# Reshaping a helical minibinder against a bacterial Yx(FWY)xxD lipoprotein

A tyrosine on a helix of the target, a bacterial lipoprotein with a Yx(FWY)xxD motif, lay at the centre of the binding site, where both helices of a 65-residue minibinder met it.

Target sequence: MKKLLLTSVLLASVTMTSYANTSDNASSVSQNSTQSVPVSTLNGLLTDKNGMTLYTFDKDIANSGKSVCNDECAIYWPPLFAKDNAINDGDYSVITRDDGKKQWAFKGKPLYYWIKDKKVGDTTGDGFRNIWRIVKP

Starting binder: SEDERTYNMLKRAYNRAQRKRRRTRRALRRRPGSKRLQRKLYLTNIVLGMLPDLLRDYKEAIRRQ

Predicted structure:
Amino acid sequence: MKKLLLTSVLLASVTMTSYANTSDNASSVSQNSTQSVPVSTLNGLLTDKNGMTLYTFDKDIANSGKSVCNDECAIYWPPLFAKDNAINDGDYSVITRDDGKKQWAFKGKPLYYWIKDKKVGDTTGDGFRNIWRIVKP
Amino acid sequence: SEDERTYNMLKRAYNRAQRKRRRTRRALRRRPGSKRLQRKLYLTNIVLGMLPDLLRDYKEAIRRQ
């Protein structure tokens, strides 16, 4: 058995841990094909399941269904990718990026990592250029 | 090394963004009121502003290896 259903996890470039997303959903067969929202909280801040800080970009328009952080921008601010079968859940929604990949959004704002954050609890992208924000849910 | 691969990826992204800025500036001279081109240039400049610090950090990390 390959523990790797890695195709779903390699969209989460720095965290590679969406394994927990797939293994924790053993409660129902119909729900095994739908991604759980891969977001948690640490110290009052929105994070992925591993505790890596998530950010919003002030130039993204809430509820537009779009990200404007594409191409080279997404190298610095990797998207919190969603699986193709992900569906909206409460304050969390899924958008389609310009390249066709799916991305999670919170209250209509797409979510990203920051490439310089190296460990759980880092918030080194907060306020970057005064347009990148941590999220206090 | 992983730091060398990241440095090379960021350097290639820097070169692409510089070319994108030049093309966008040329297009804006022809259509100076285009909001789409103005926004594209703005976002490209944000990317270019990030790169010196990042490239320095990874170059230093490689040097320590």
């Amino acid at each position: 058995m390959k523990k790797l259903l890695l195709t779903s996890v390699l969209l989460a470039s720095v965290t590679m841990t969406s394994y927990a997303n797939t293994s924790d959903n053993a409660s129902s067969v119909s729900q095994n094909s739908t991604q759980s929202v891969p977001v948690s909280t640490l110290n009052g801040l929105l994070t992925d399941k591993n505790g890596m800080t998530l950010y919003t970009f002030d130039k993204d328009i809430a509820n537009s269904g779009k990200s404007v952080c594409n191409d080279e921008c997404a190298i610095y601010w990797p998207p919190l990718f969603a699986k193709d079968n992900a569906i909206n859940d409460g304050d969390y929604s899924v958008i389609t990026r310009d390249d066709g990949k799916k991305q999670w959004a919170f209250k209509g704002k797409p979510l990203y990592y920051w490439i310089k954050d190296k460990k759980v609890g880092d918030t080194t992208g907060d306020g970057f250029r005064n347009i990148w924000r941590i999220v206090k849910p | 090394s992983e730091d060398e691969r990241t440095y090379n990826m960021l350097k290639r992204a820097y070169n692409r963004a510089q070319r994108k800025r030049r093309r966008t500036r040329r297009a804006l001279r022809r259509r100076p009121g285009s909001k789409r081109l103005q926004r594209k240039l703005y976002l490209t400049n944000i990317v270019l502003g990030m790169l010196p610090d990042l490239l320095r950090d990874y170059k230093e990390a490689i040097r320590r290896q």

That tyrosine, Tyr76, touched Leu10 on the binder's first helix and Val47, Met50, Leu51 and Leu54 on its second. Around it, the target offered aromatic loop residues, the acidic Asp71 and Glu72, and the basic Lys116 and Arg129.

All structures and binding effects described here were computed, and only experiments could confirm them. Each variant was made from the best design so far, called the template, and compared with it.

## 1. R21Q/V47F

Predicted affinity rose sharply with R21Q/V47F. Binder position 21 had no steady target contact before or after. On the second helix, Val47 had rested against target Glu72, Cys73 and Tyr76, whereas Phe47 reached Phe57, Cys69 and Cys73 and formed a backbone hydrogen bond with Tyr76. Elsewhere, binder Ala17 met target Glu72 and binder Asp53 paired with Arg129, while packing against target Val68 and Trp77 was reduced.

The larger ring plausibly filled a hydrophobic hollow better, although neither mutation was tested alone. Both were carried forward.

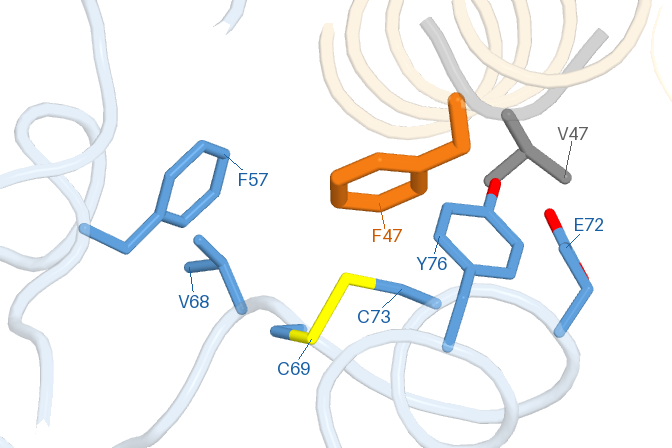
Binder mutation V47F, with the old side chain in gray, the new one in orange and target residues including Phe57, Cys69, Cys73 and Tyr76 in blue. Dashes in these pictures mark polar contacts in a single prediction; the text counts only contacts that most of the models share.

## 2. L10Q

L10Q caused a steep fall in predicted affinity. Binder Leu10 had lain against target Tyr76, and with glutamine there, no reliable binding arrangement emerged. A polar amide was probably a poor substitute for leucine's hydrocarbon surface beside the ring. The template was kept.

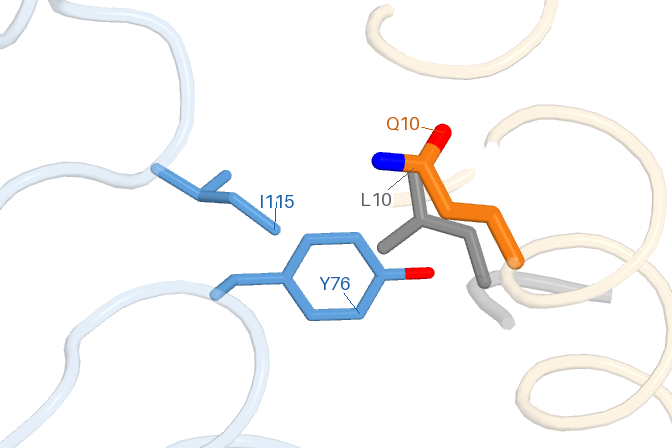
Binder mutation L10Q beside target Tyr76 and Ile115.

## 3. T6M/M50V

With T6M/M50V, predicted affinity fell far below the template's. Binder Thr6 had touched target Ile115, and Met50 had extended among target Tyr76, Phe128, Ile131 and Trp132. The variant could not be placed with confidence. Valine may have been too short for that pocket, or methionine too long at position 6, and neither was retained.

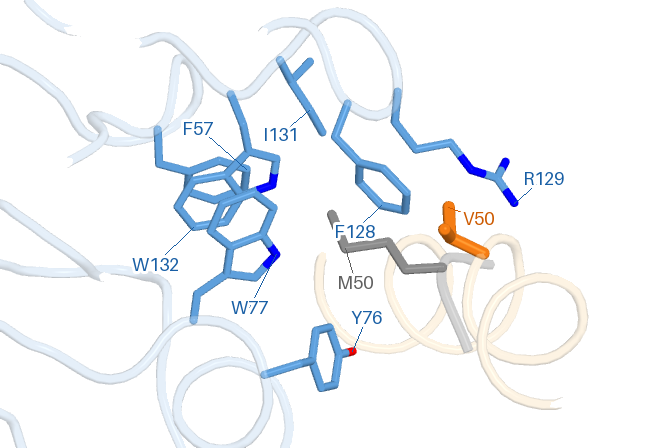
Binder mutation M50V, overlaid on the template's pose, among target residues including Tyr76, Phe128, Ile131 and Trp132.

## 4. D3S/F47Y

The D3S/F47Y pair lowered predicted affinity greatly and was discarded. In the template, Asp3 formed a salt bridge with target Lys118, and Phe47 sat against target Phe57, Cys69 and Cys73. Serine removed a charge, while tyrosine brought a hydroxyl to a largely nonpolar spot. Either could have hurt, but the modelled complex was too uncertain to show how.

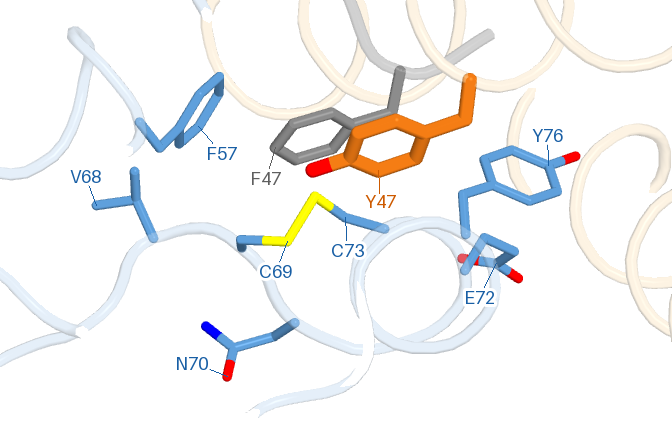
Binder mutation F47Y near target Phe57, Cys69, Cys73 and their neighbours.

## 5. T6Y/D57Y

Predicted affinity dropped heavily for T6Y/D57Y. The mutations replaced the small Thr6 beside target Ile115 and removed the carboxylate through which Asp57 paired with target Lys116. No dependable pose was found, so crowding and a lost salt bridge remained only possible explanations. The template stood.

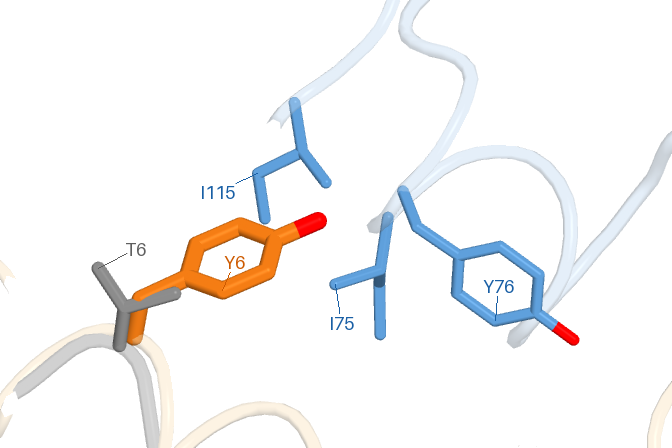
Binder mutation T6Y, superimposed on the template's pose, with target Ile75, Tyr76 and Ile115.

## 6. Y58F

Y58F brought a clear fall in predicted affinity. Tyr58, late in the binder's second helix, had leaned on target Lys116. Phenylalanine kept that contact and added Ile115, but binder Phe47 lost touch with target Cys69. These shifts did not readily explain the result, though the hydroxyl may have suited this polar edge of the site. Tyrosine stayed.

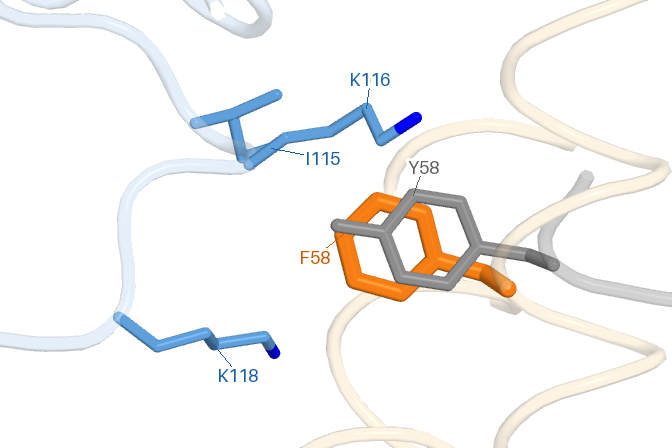
Binder mutation Y58F alongside target Ile115, Lys116 and Lys118.

## 7. L10V/L51P

A large drop in predicted affinity followed L10V/L51P. Both leucines had pressed against target Tyr76, one from each helix, and without them the binder's placement became uncertain. Valine has less reach and proline tends to break helices, so packing and fold may both have suffered. Neither mutation was kept.

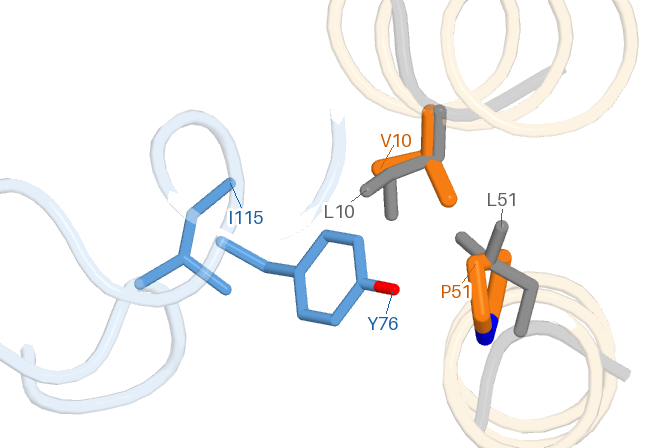
Binder mutations L10V/L51P, laid onto the template's pose, with target Tyr76 and Ile115.

## 8. M50E

M50E raised predicted affinity by a wide margin. Met50 had made only packing contacts, with target Tyr76, Phe128, Ile131 and Trp132. Glu50 still lay against Tyr76 and Phe128, and it also formed hydrogen bonds with Tyr76 and Trp132. Binder Arg16 gained packing against target Glu72, although Asp3 lost its salt bridge to target Lys118, and Phe47 lost its Cys69 contact and its backbone bond to Tyr76.

An aromatic pocket can look purely hydrophobic, yet a tyrosine hydroxyl and a tryptophan NH can both donate hydrogen bonds. Giving them an acceptor apparently outweighed the losses. This variant became the template.

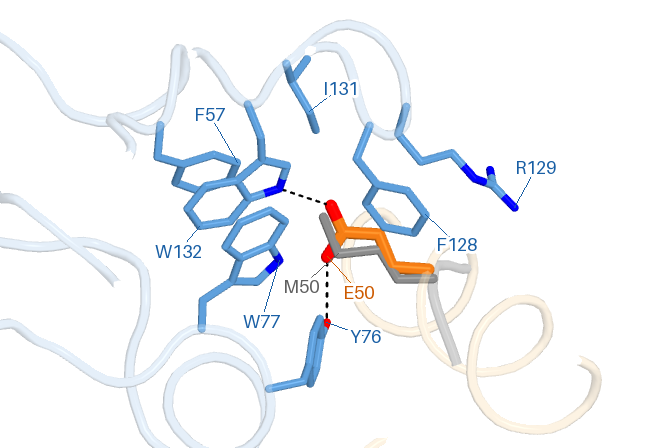
Binder mutation M50E among target residues including Tyr76, Phe128, Arg129 and Trp132.

## 9. A13V/A17L

Predicted affinity rose with A13V/A17L. Both first-helix alanines had touched target Glu72. Their replacements kept that contact, and Val13 also reached target Ile75 and Tyr76. Binder Asp3 regained its salt bridge with Lys118, while binder Leu54 and Asp57 added packing against Ile115 and Lys116, respectively.

The larger side chains likely fitted more snugly against the target's helix, though their separate contributions were unknown. Both joined the template.

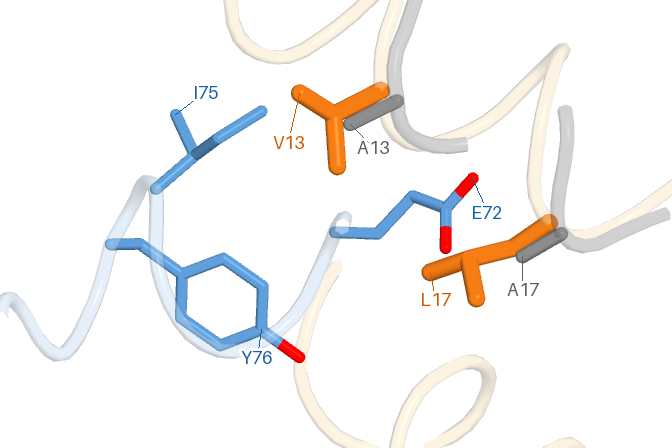
Binder mutations A13V/A17L facing target Glu72, Ile75 and Tyr76.

## 10. L10N

L10N sent predicted affinity sharply down and was set aside. As with glutamine, replacing the leucine that covered target Tyr76 left no trustworthy pose. Amides of different lengths had now fared alike, suggesting that this position needed nonpolar bulk.

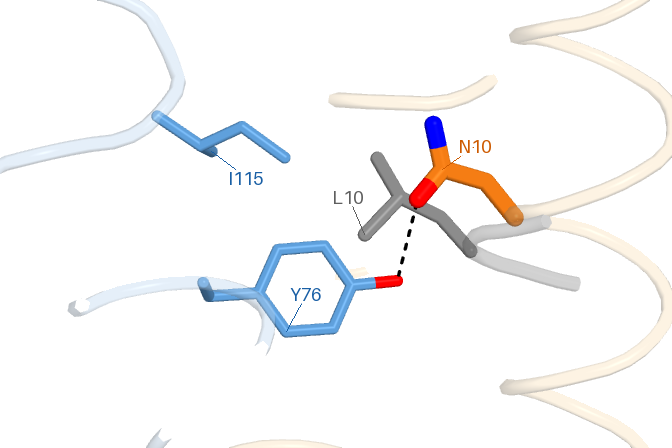
Binder mutation L10N next to target Tyr76 and Ile115.

## 11. E50F

For E50F, predicted affinity fell a long way. Phe50 touched a broad stretch of the target, comprising Phe57, Tyr76, Trp77, Phe128, Arg129, Ile131 and Trp132, but could not reproduce glutamate's hydrogen bonds to Tyr76 and Trp132. Binder Asp53 and Asp57 also lost their packing against Phe128 and Lys116. Wider contact seemed a poor trade for matched polar partners, and Glu50 remained.

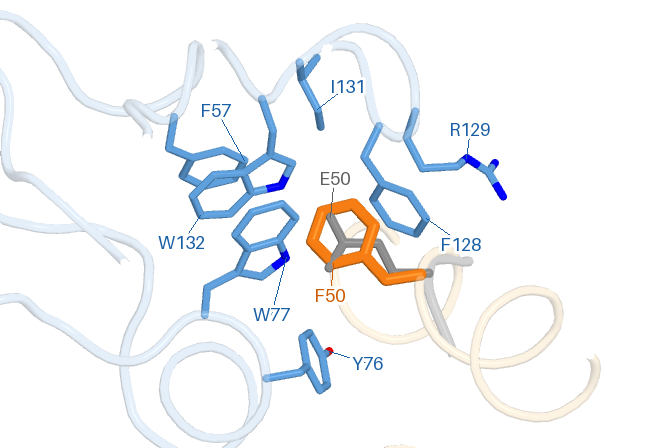
Binder mutation E50F, with the template laid onto the new pose, amid target residues including Tyr76, Trp77, Phe128 and Trp132.

## 12. D3Q/E50W

D3Q/E50W cut predicted affinity severely. Gln3 made no lasting contact where aspartate had paired with target Lys118. Trp50 spread across the target's aromatic pocket as far as Cys73, without glutamate's hydrogen bonds. Binder Leu43, Phe47 and Asp53 lost their respective contacts with Val68, Phe57 and Phe128, as though the indole had displaced its neighbours. This echoed E50F, although D3Q may have contributed. The template was unchanged.

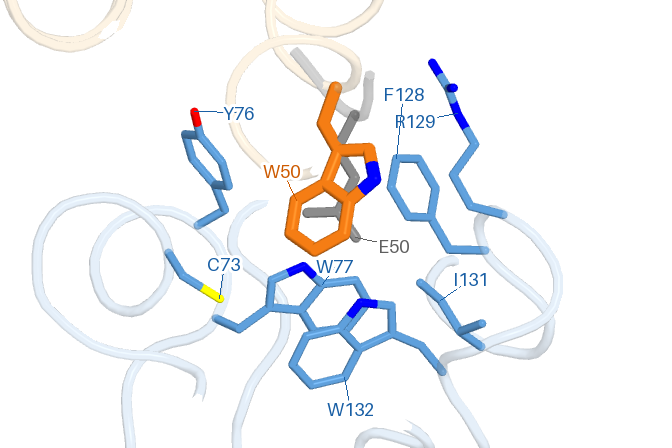
Binder mutation E50W with target residues including Cys73, Tyr76, Phe128 and Trp132.

## 13. Q18K/G49E

Q18K/G49E left predicted affinity about level. Binder position 18 had no steady partner in either form. Gly49 had bonded to target Arg129 through its backbone, and Glu49 formed a salt bridge with it instead. Exchanging one polar interaction for another may have offered little net gain, and the pair was not adopted.

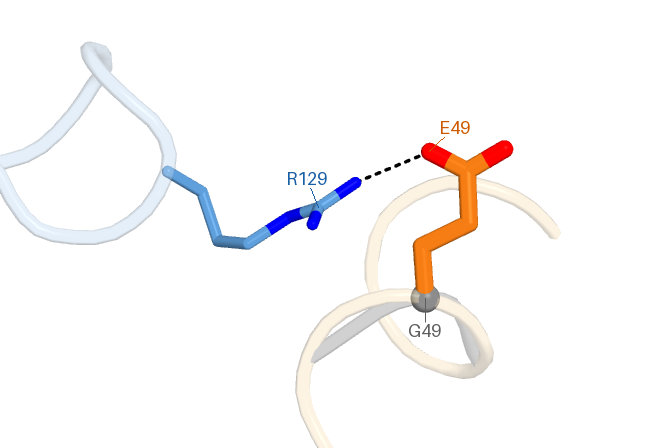
Binder mutation G49E beside target Arg129.

## 14. F47I/D57Y

Predicted affinity plunged with F47I/D57Y. Binder Phe47 had fitted against target Phe57 and Cys73, while Asp57 had both touched and formed a salt bridge with target Lys116. The variant had no convincing pose and was dropped. Losing either the ring or the charge could have been responsible, since D57Y had appeared in another steep fall but never alone.

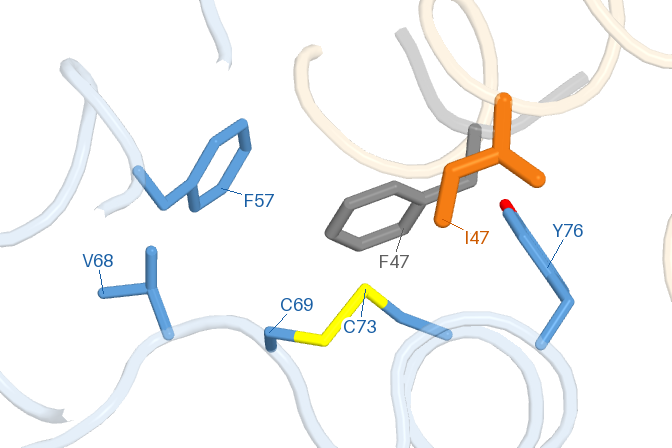
Binder mutation F47I, overlaid on the template's pose, near target residues including Phe57, Cys69 and Cys73.

## 15. K20H/G49W

The K20H/G49W variant showed a large fall in predicted affinity. Binder Lys20 had formed salt bridges with target Asp71 and Glu72, which a shorter, mostly neutral histidine would struggle to maintain. Tryptophan added bulk where the Gly49 backbone had met target Arg129. With the complex poorly defined, neither explanation could be singled out, and the template was retained.

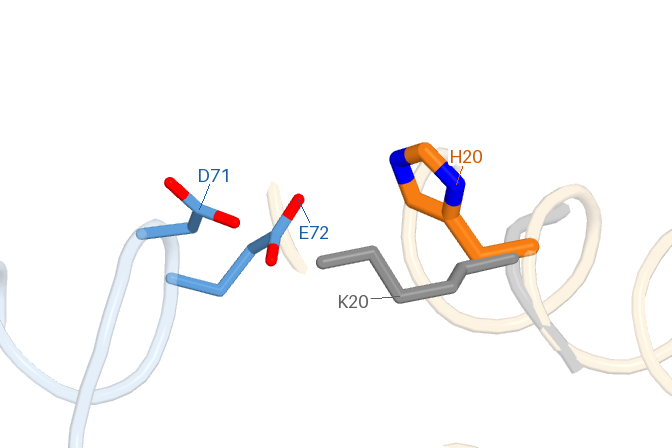
Binder mutation K20H, superimposed on the template's pose, with target Asp71 and Glu72.

## 16. R39E/Y42L

Predicted affinity hardly moved with R39E/Y42L. Binder Arg39 had only grazed target Lys59 and Val68, and Glu39 merely brushed Val68. Tyr42 had packed against and hydrogen-bonded to target Lys59, whereas Leu42 found no steady partner. This end of the interface appeared tolerant, unless the two effects cancelled. Neither mutation was carried forward.

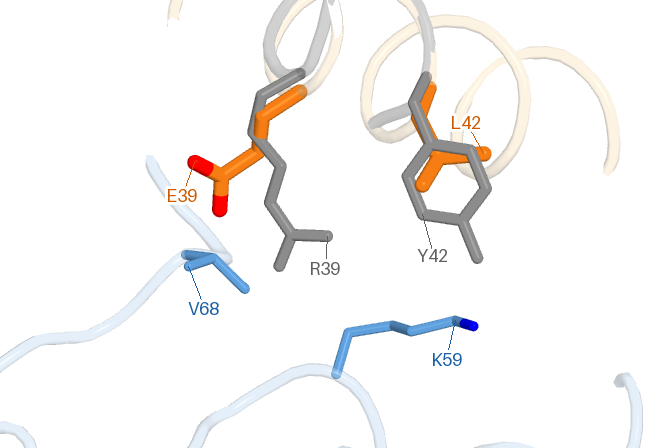
Binder mutations R39E/Y42L near target Lys59 and Val68.

## The resulting design

The best design was variant 9, carrying A13V/L17 on the first helix (A13V/A17L) together with the inherited R21Q/V47F/M50E. Its predicted affinity was far above that of the starting binder, and its interface was modelled with confidence.

Final sequence: SEDERTYNMLKRVYNRLQRKQRRTRRALRRRPGSKRLQRKLYLTNIFLGELPDLLRDYKEAIRRQ

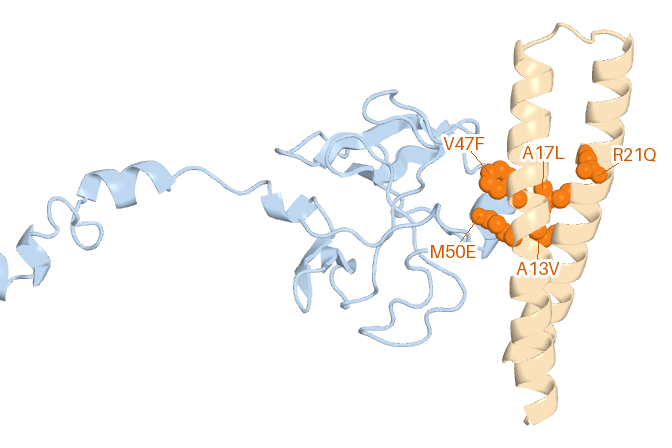
The whole final complex, with the target in pale blue, the binder in pale orange and side chains that differ from the start as orange spheres.

## What this target wants from a binder

The predictions favored a nonpolar collar around target Tyr76, supplied by binder Leu10, Val13, Leu51 and Leu54, with valine and leucine at 13 and 17 jointly preferred to alanines. At binder position 50 they favored glutamate, which accepted hydrogen bonds from target Tyr76 and Trp132. The leading designs also placed Phe47 against target Phe57 and Cys73, and tyrosine was preferred at 58, where it bonded to the backbone of target Ile115 in the final model.

Complementary charges ringed this core. Binder Arg16 and Lys20 faced the target's Asp71 and Glu72 patch, while binder Asp3, Asp53 and Asp57 met Lys118, Arg129 and Lys116, although no variant isolated these pairings.

The clearest things to avoid were polar amides at binder position 10 and phenylalanine at 50 or 58. Paired mutations also cast doubt on valine or tryptophan at 50, tyrosine or isoleucine at 47, proline at 51, bulky residues at 6 or 49, and removal of the charges at 3, 20 or 57. Overall, the predictions favored close nonpolar packing around the target's tyrosine, combined with a hydrogen-bond acceptor in the aromatic pocket beside it.